# Reading a nanobody's interface with glutaredoxin

The starting design is a 119-residue nanobody that sets all three of its binding loops, CDR1 to CDR3, against a glutaredoxin from a Spirochaetales bacterium. All structures and outcomes here come from computational prediction of the interface, not from measurement.

Target sequence: MFEQVEFTAVPGTKTEHDIAILALSTCGFCKRGMEFLQAQHFAYRFIYLDLIPPELKQKVKEEFKAKFQSSLSYPALVLDRQKMTIGFIKRQWEELLGISTEEIPEVLPSDGTEVD

Starting nanobody: QVKLQESGGGLVQPGESLTLSCAVSVRLDDINIVGWYRQAPGKQREMVASIFYGGGTEYLDSVKGRFTVSRDNTKNTVKLQMNSLKPEDTAIYYCNAKYLRRGELRNYWGQGTQVTVSS

The predicted pose of the binder on its target:
Amino acid sequence: MFEQVEFTAVPGTKTEHDIAILALSTCGFCKRGMEFLQAQHFAYRFIYLDLIPPELKQKVKEEFKAKFQSSLSYPALVLDRQKMTIGFIKRQWEELLGISTEEIPEVLPSDGTEVD
Amino acid sequence: QVKLQESGGGLVQPGESLTLSCAVSVRLDDINIVGWYRQAPGKQREMVASIFYGGGTEYLDSVKGRFTVSRDNTKNTVKLQMNSLKPEDTAIYYCNAKYLRRGELRNYWGQGTQVTVSS
């Protein structure tokens, strides 16, 4: 998966997962996602799709959509070539990476009339 | 159980504009993709416009330049501004939210709102 492009490896002490980050070089959320991985000590690999030939970027987008049945958006985290998440939603990254025990609500616990 | 409620549909003349609105029952900050699909009689439902958590957008080619999707995370609303409407835009318009739970994509749909552009 994504074998036609070259990723940049970032070392870390947590190496049990293949963590691939699909990113854009000008994307603030992409930077925050990779800073999160660094702070958690994960090894990961990343690519800036805006810095490769457009035809290769298009092939990556097509492969992502074929595998996950979702359009690619940035950042995308691909875990063990099997699971993904898009956008840096910290709780979703924690859930996918197995570092949070907090429940992620799909709906508010009440009828949605709660105040902050 | 994300709940979606559309509003703003109606009957208009060719060339006129409409704004659709979608109220979302949960924080948009927790949702990966929100947007609009449509279904005309006898046709498959098709994506019209989507907006991603990070702000990126995607549009059906035939509406590009005429339609604009936006969101207001404070009000938990998603809007579709539809300009230069054509009879071919006649359809039921559905709000959609996509949420990733442990790497699995969940889809949530509204009940739909009718848009009719007279010929």

Numbering is sequential along each chain and follows no antibody scheme. In CDR1, N32 hydrogen-bonds to target I86 and Q92, while I33 rests on I86. In CDR2, F52 covers target S71, S73 and I86, and Y53 lies against target F29 and I89. In CDR3, L100 sits on the target strand at M84 and T85, while R101 and R102 form salt bridges with target E95 in a helix.

Every mutation is made in the nanobody, and each variant is built on the running best and compared with it.

## Y99R

Problem: Y99 in CDR3 lies against target E106. How does arginine here affect the predicted favourability of binding?

Solution: It goes up, and Y99R joins the running best. R99 only grazes target Q92, while binder D30 gains a salt bridge to target R91. The benefit may be indirect, since the arginine itself touches so little.

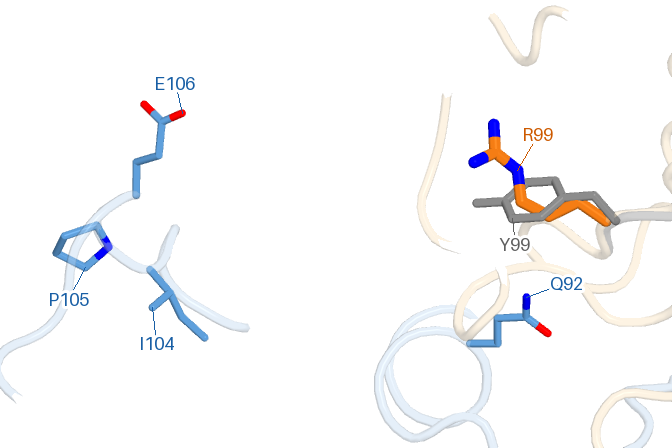
Y99R with target Q92, I104, P105 and E106, showing the old side chain in gray, the new one in orange and target residues in blue. Only one of the repeated predictions is pictured each time, with dashes for its possible hydrogen bonds; the text goes by what most predictions agree on, which may be fewer bonds.

## I33L

Problem: I33 in CDR1 rests on target I86. If the binder carried leucine here, would its predicted binding get stronger?

Solution: No, it would weaken greatly. L33 holds no lasting contact with the target, although binder N32 gains packing against I86. Isoleucine branches closer to the backbone than leucine, and that shape may support the loop.

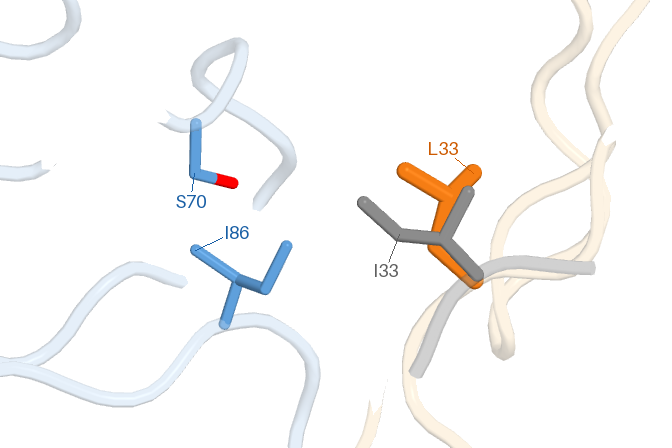
I33L with target S70 and I86.

## Y53G

Problem: Y53 in CDR2 lies against target F29 and I89. Is the glycine variant predicted to be a weaker or stronger partner?

Solution: Much weaker, it appears. G53 scarcely reaches target F29, and the nanobody shifts position. Removing the ring probably leaves this hydrophobic patch uncovered.

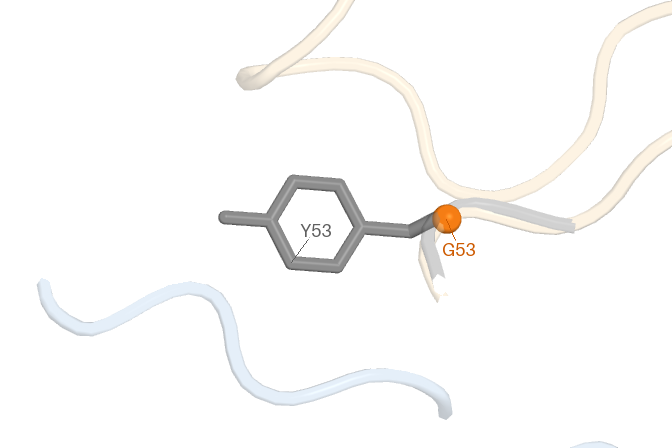
Y53G, with the old binder laid onto the new pose.

## D30E

Problem: D30 in CDR1 forms a salt bridge with target R91 and a backbone hydrogen bond to target Q92. How does the longer glutamate affect the computed favourability of binding?

Solution: It is essentially unaffected, so D30 stays. E30 keeps the backbone bond but loses the salt bridge, which suggests that the charge pair adds little.

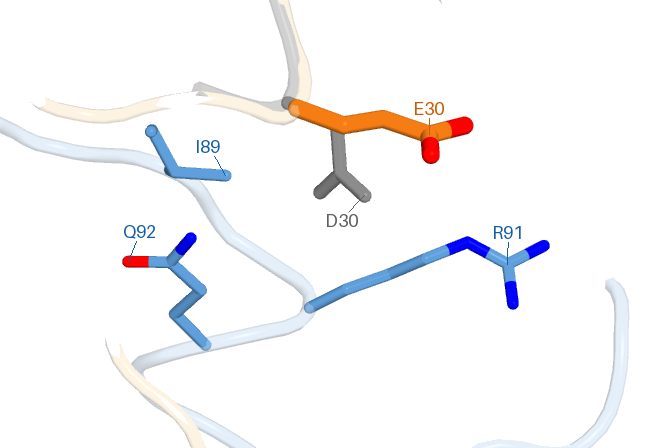
D30E with target I89, R91 and Q92.

## D30T

Problem: Threonine removes the charge that D30 offers target R91. With this mutation, would predicted binding get stronger?

Solution: No, it would stay about the same, and D30 is retained. The pose moves and binder N32 gains packing on target I86. The backbone bond to target Q92 survives, and probably matters more than the side chain.

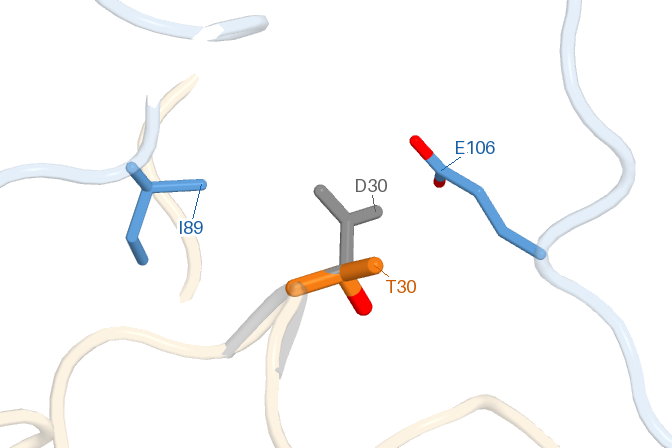
D30T with target I89 and E106, the old binder laid onto the new pose.

## L100M

Problem: L100 in CDR3 sits on target M84 and T85. Is the methionine variant expected to be a weaker or stronger partner?

Solution: Weaker, it appears. M100 touches the same residues, so the contacts do not explain the loss. The flexible, unbranched chain may fit the strand less snugly than leucine.

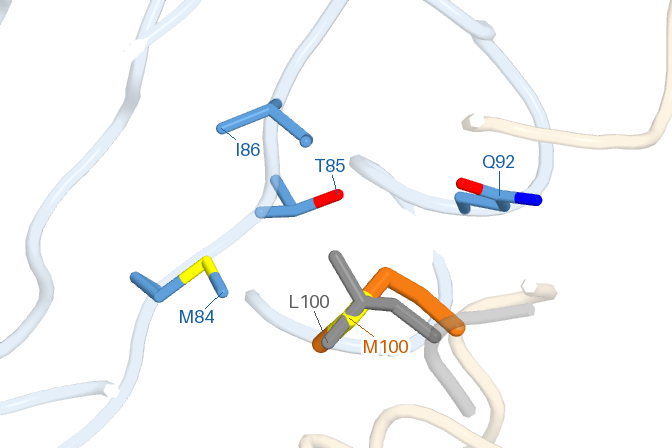
L100M with target M84, T85, I86 and Q92.

## R99Q

Problem: R99 in CDR3 makes only glancing contact with target Q92. How does neutral glutamine affect the predicted favourability of binding?

Solution: It goes up, and the running best now carries Q99. The glutamine brushes target R91 and Q92. Shedding a positive charge near R91 might help, but binder R101 now approaches that same arginine, so the reason remains uncertain.

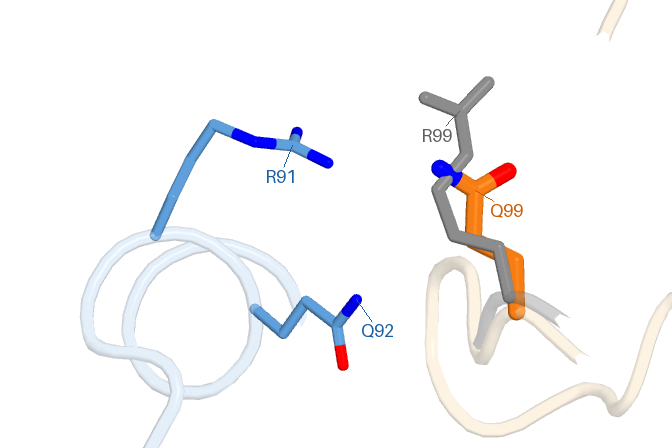
R99Q with target R91 and Q92.

## N32M

Problem: N32 in CDR1 nestles against target I86 and hydrogen-bonds to its backbone and to target Q92. Would methionine here strengthen predicted binding?

Solution: No, it would weaken sharply, and the complex can no longer be modelled with confidence. Methionine lacks asparagine's amide, so it probably leaves those polar target groups without a partner.

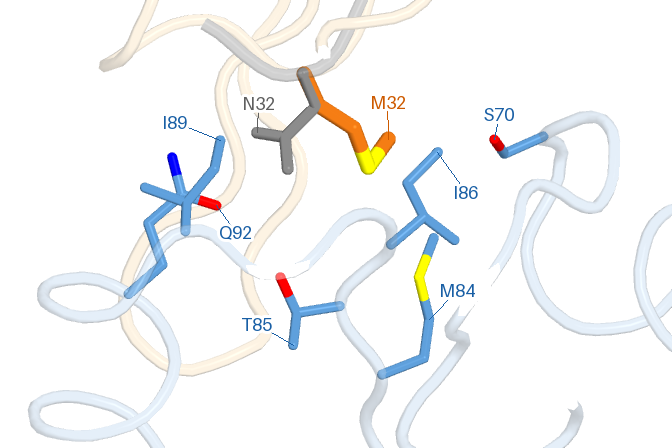
N32M laid onto the earlier pose, with target S70, M84, T85, I86, I89 and Q92.

## L100F

Problem: Phenylalanine puts a ring where L100 meets target M84 and T85. Is this variant predicted to be a weaker or stronger partner?

Solution: Weaker, it appears, even though F100 keeps both contacts and also reaches target I86. Fit seems to count for more here than added hydrophobic surface.

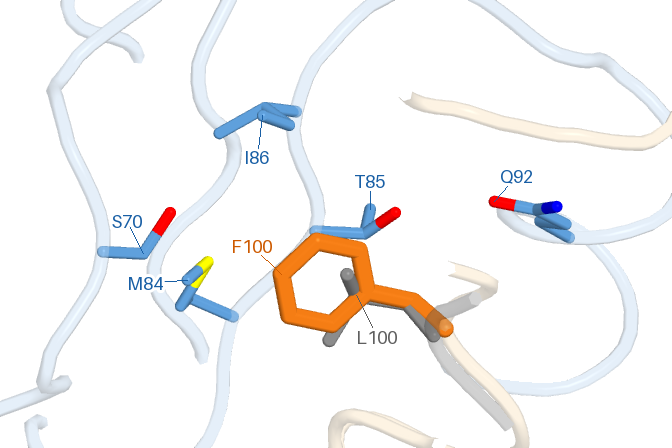
L100F with target S70, M84, T85, I86 and Q92.

## D30G

Problem: D30 pairs with target R91 through its side chain and with target Q92 through its backbone. How does glycine affect the modelled favourability of binding?

Solution: It barely changes, and D30 stays. G30 keeps the backbone bond, binder L100 gains one to target Q92, and binder R101 is no longer close to target R91. The side chain at position 30 appears dispensable.

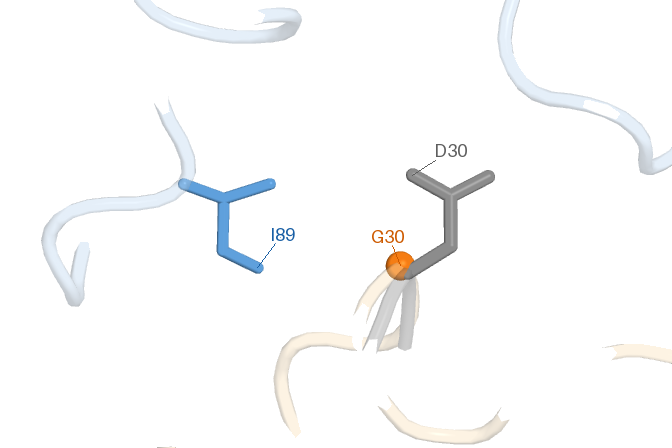
D30G with target I89, the old binder laid onto the new pose.

## I31V and Y53H

Problem: I31 in CDR1 skims target I89 and Q92, while Y53 in CDR2 covers target F29 and I89. If the binder carried valine and histidine at these respective positions, would predicted binding get stronger?

Solution: Yes, it would, and both mutations enter the running best. V31 just brushes target I89, while H53 keeps tyrosine's contacts and adds target G87. Binder N32 gains a hydrogen bond to target T85, and binder L100 trades target M84 for Q92. Binder D30 loses its salt bridge, and binder I33 its packing on target I86.

The smaller side chains may let the loops settle more closely, but neither mutation can be credited separately.

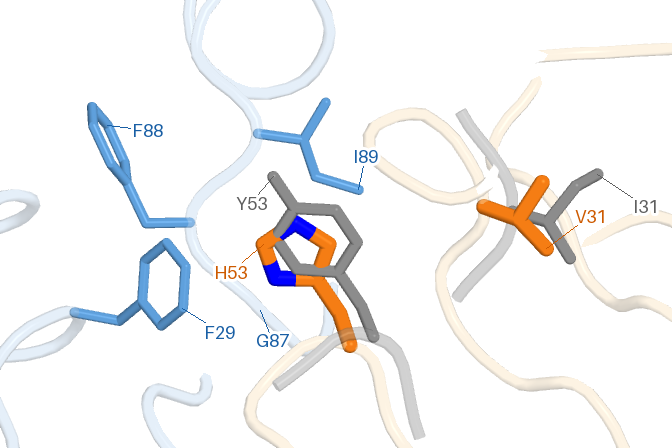
I31V and Y53H with target F29, G87, F88 and I89.

## N32E and R102N

Problem: N32 now hydrogen-bonds to target T85, Q92 and the I86 backbone, and R102 in CDR3 makes a backbone hydrogen bond to target E95. Is the variant with E32 and N102 predicted to be a weaker or stronger partner?

Solution: Far weaker, it appears, and no reliable pose emerges. Glutamate cannot donate hydrogen bonds as asparagine does, which is a plausible cause, although R102N may also contribute.

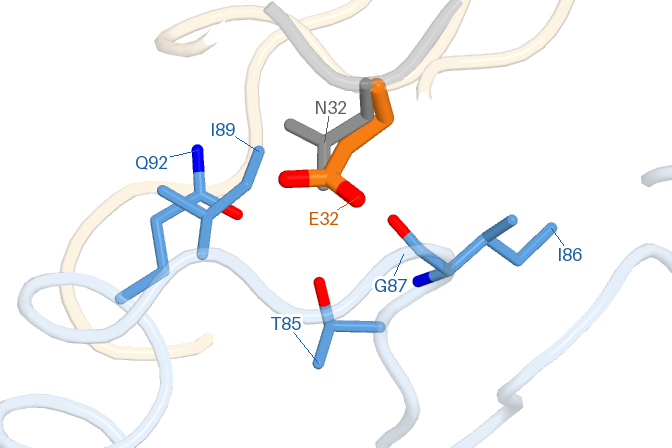
N32E laid onto the earlier pose, with target T85, I86, G87, I89 and Q92.

## R101H

Problem: R101 in CDR3 now has only slight contact with target E95. How does histidine affect the predicted favourability of binding?

Solution: It goes down. H101 finds no consistent target partner. Binder I33 regains target I86, but binder N32, H53 and R102 lose their links to target T85, G87 and E95, respectively. Arginine may help position the loops, perhaps through attraction to E95.

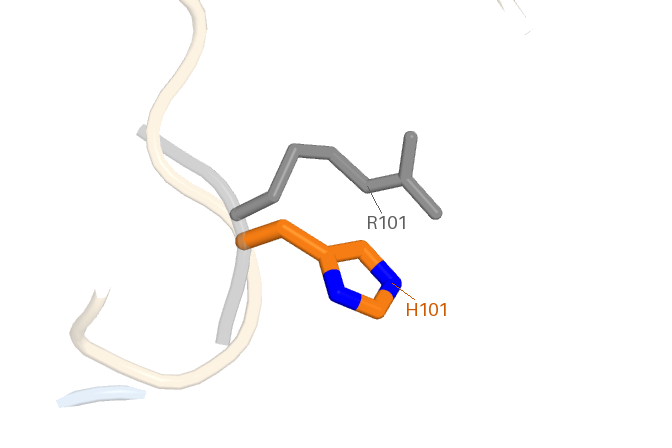
Close-up of R101H.

## N32Y and L100H

Problem: N32 bonds to target T85, I86 and Q92, while L100 rests on target T85 and Q92. With tyrosine at 32 and histidine at 100, would predicted binding get stronger?

Solution: No, it would weaken greatly, and the nanobody's placement becomes uncertain. Two rings may crowd this shared site while removing the amide's bonds. Their separate effects are unknown.

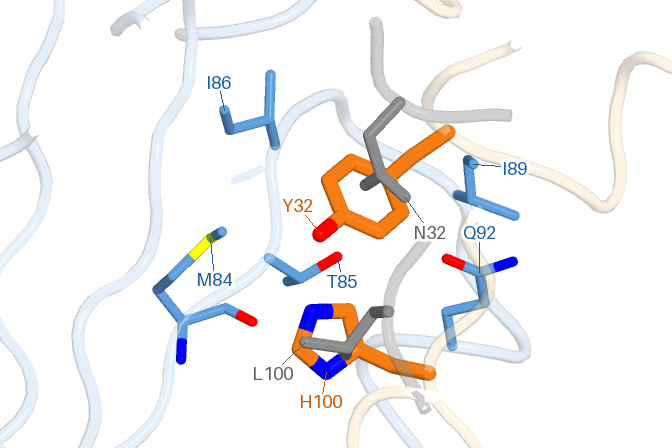
N32Y and L100H with target M84, T85, I86, I89 and Q92.

## G54S and L100I

Problem: G54 in CDR2 grazes target F29 and Y74, and L100 lies on target T85 and Q92. Is the variant with S54 and I100 expected to be a weaker or stronger partner?

Solution: Weaker, it appears. The pose shifts, with S54 brushing target S73 and I100 lying on target M84 and T85. Binder I33 and F52 gain packing, and binder R101 forms a salt bridge with target E95. However, binder N32 loses target T85 and binder H53 loses target G87. Either mutation could be disturbing the fit.

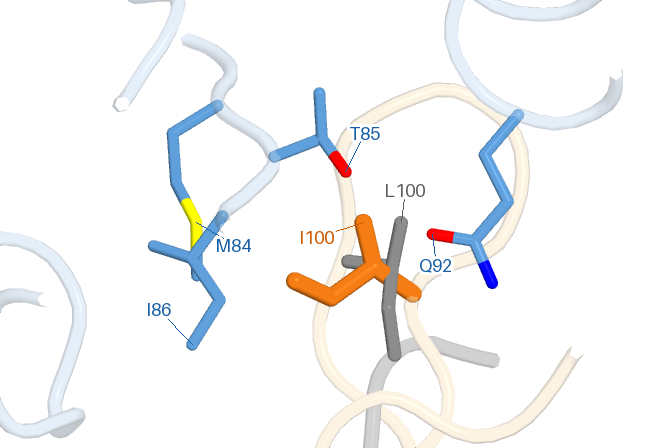
L100I with target M84, T85, I86 and Q92.

## F52Y

Problem: F52 in CDR2 covers target S73 and I86. How does tyrosine's added hydroxyl affect the computed favourability of binding?

Solution: It drops steeply. Y52 touches the same residues, so the contacts give no explanation. The hydroxyl may be crowded, or buried without a hydrogen-bond partner.

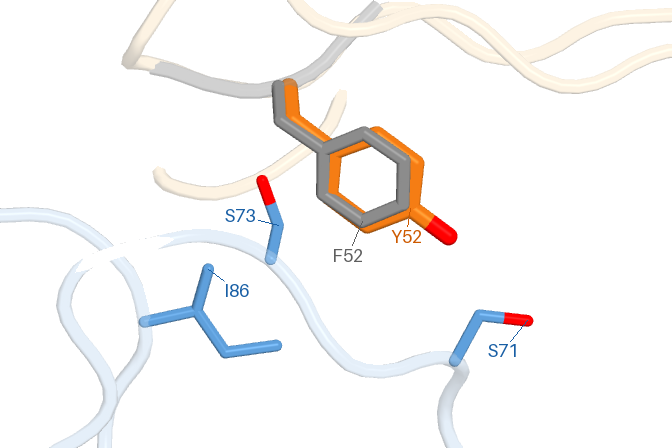
F52Y with target S71, S73 and I86.

## N32R

Problem: N32 links target T85, Q92 and the I86 backbone. Would arginine, a long, charged hydrogen-bond donor, strengthen predicted binding?

Solution: No, it would weaken severely, leaving no trustworthy model of the complex. Every replacement tried here is larger than asparagine and lacks its amide, suggesting that the site needs that compact geometry.

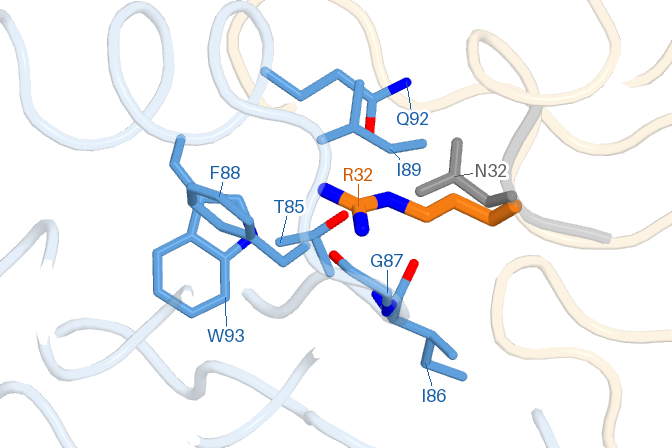
N32R laid onto the earlier pose, with target T85, I86, G87, F88, I89, Q92 and W93.

## G54I

Problem: G54 lies just within reach of target F29 and Y74. Is the isoleucine variant predicted to be a weaker or stronger partner?

Solution: Much weaker, it appears. I54 packs against both rings, and binder I33, F52 and L100 gain contacts. Yet binder N32, H53 and L100 lose target T85, G87 and Q92, respectively. The added bulk may displace the loops or strain a turn that suits glycine.

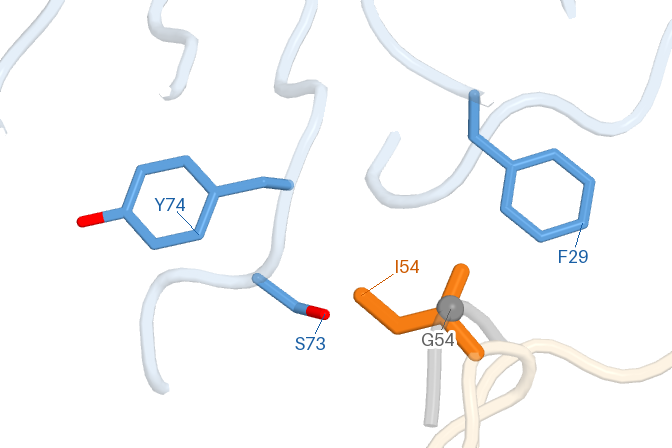
G54I with target F29, S73 and Y74.

## L100Q

Problem: L100 presses against target T85 and Q92. How does polar glutamine affect the predicted favourability of binding?

Solution: It goes down. Q100 keeps that packing and hydrogen-bonds to target T85 and the M84 backbone, but binder N32 loses its own bond to T85. Glutamine may compete with N32, and its new bonds may not repay the cost of burying a polar group.

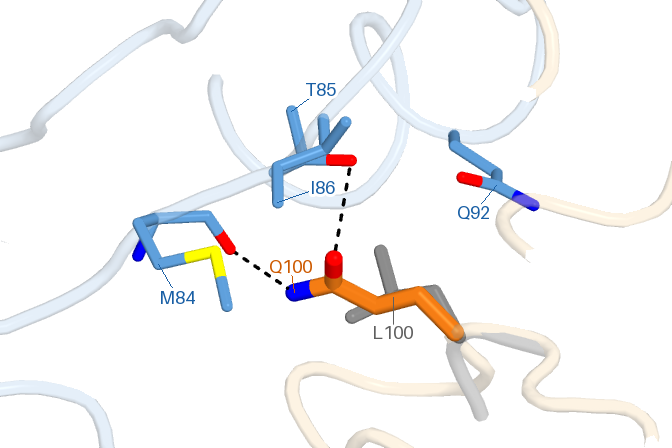
L100Q with target M84, T85, I86 and Q92, the old binder laid onto the new pose.

## What the target wants from a binder

The best design overall carries I31V, Y53H and Y99Q, the last reached by way of arginine. It is predicted to bind far better than the starting design, with a confidently modelled interface.

Best design: QVKLQESGGGLVQPGESLTLSCAVSVRLDDVNIVGWYRQAPGKQREMVASIFHGGGTEYLDSVKGRFTVSRDNTKNTVKLQMNSLKPEDTAIYYCNAKQLRRGELRNYWGQGTQVTVSS

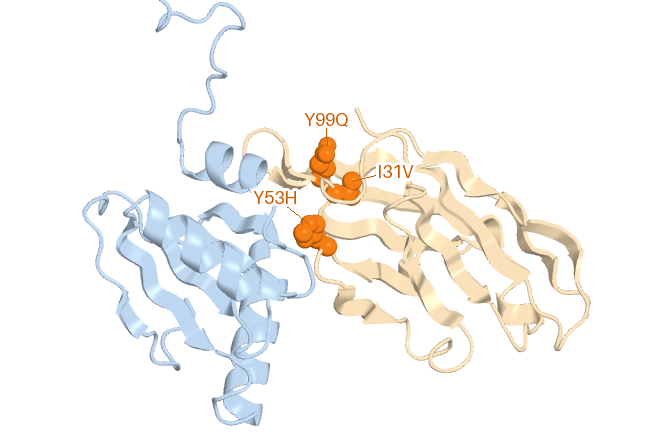
The whole complex, with the target in pale blue, the binder in pale orange and side chains that differ from the start as orange spheres.

The predictions favor an interface centred on the target's M84–I86 strand and nearby Q92. Binder position 32 needs a compact amide to bond with target T85, I86 and Q92. Leucine is preferred at binder position 100, with binder L105 covering target M84 and binder R102 bonding through its backbone to target E95.

In CDR2, the predictions favor phenylalanine at 52 over target S73 and I86, a ring at 53 against target F29 and I89, and glycine at 54. Histidine serves at 53 when paired with binder V31, and binder E58 supplies a hydrogen bond to target S71. Binder I33, Q99 and R101 are also preferred despite little direct contact, whereas position 30 tolerates varied side chains.

The models argue against enlarging binder positions 32 or 54, adding a hydroxyl at 52, removing the ring at 53, or assuming that leucine and isoleucine are interchangeable. Extra contacts are a poor guide to predicted affinity on this target, especially when they cost the bonds made by binder N32.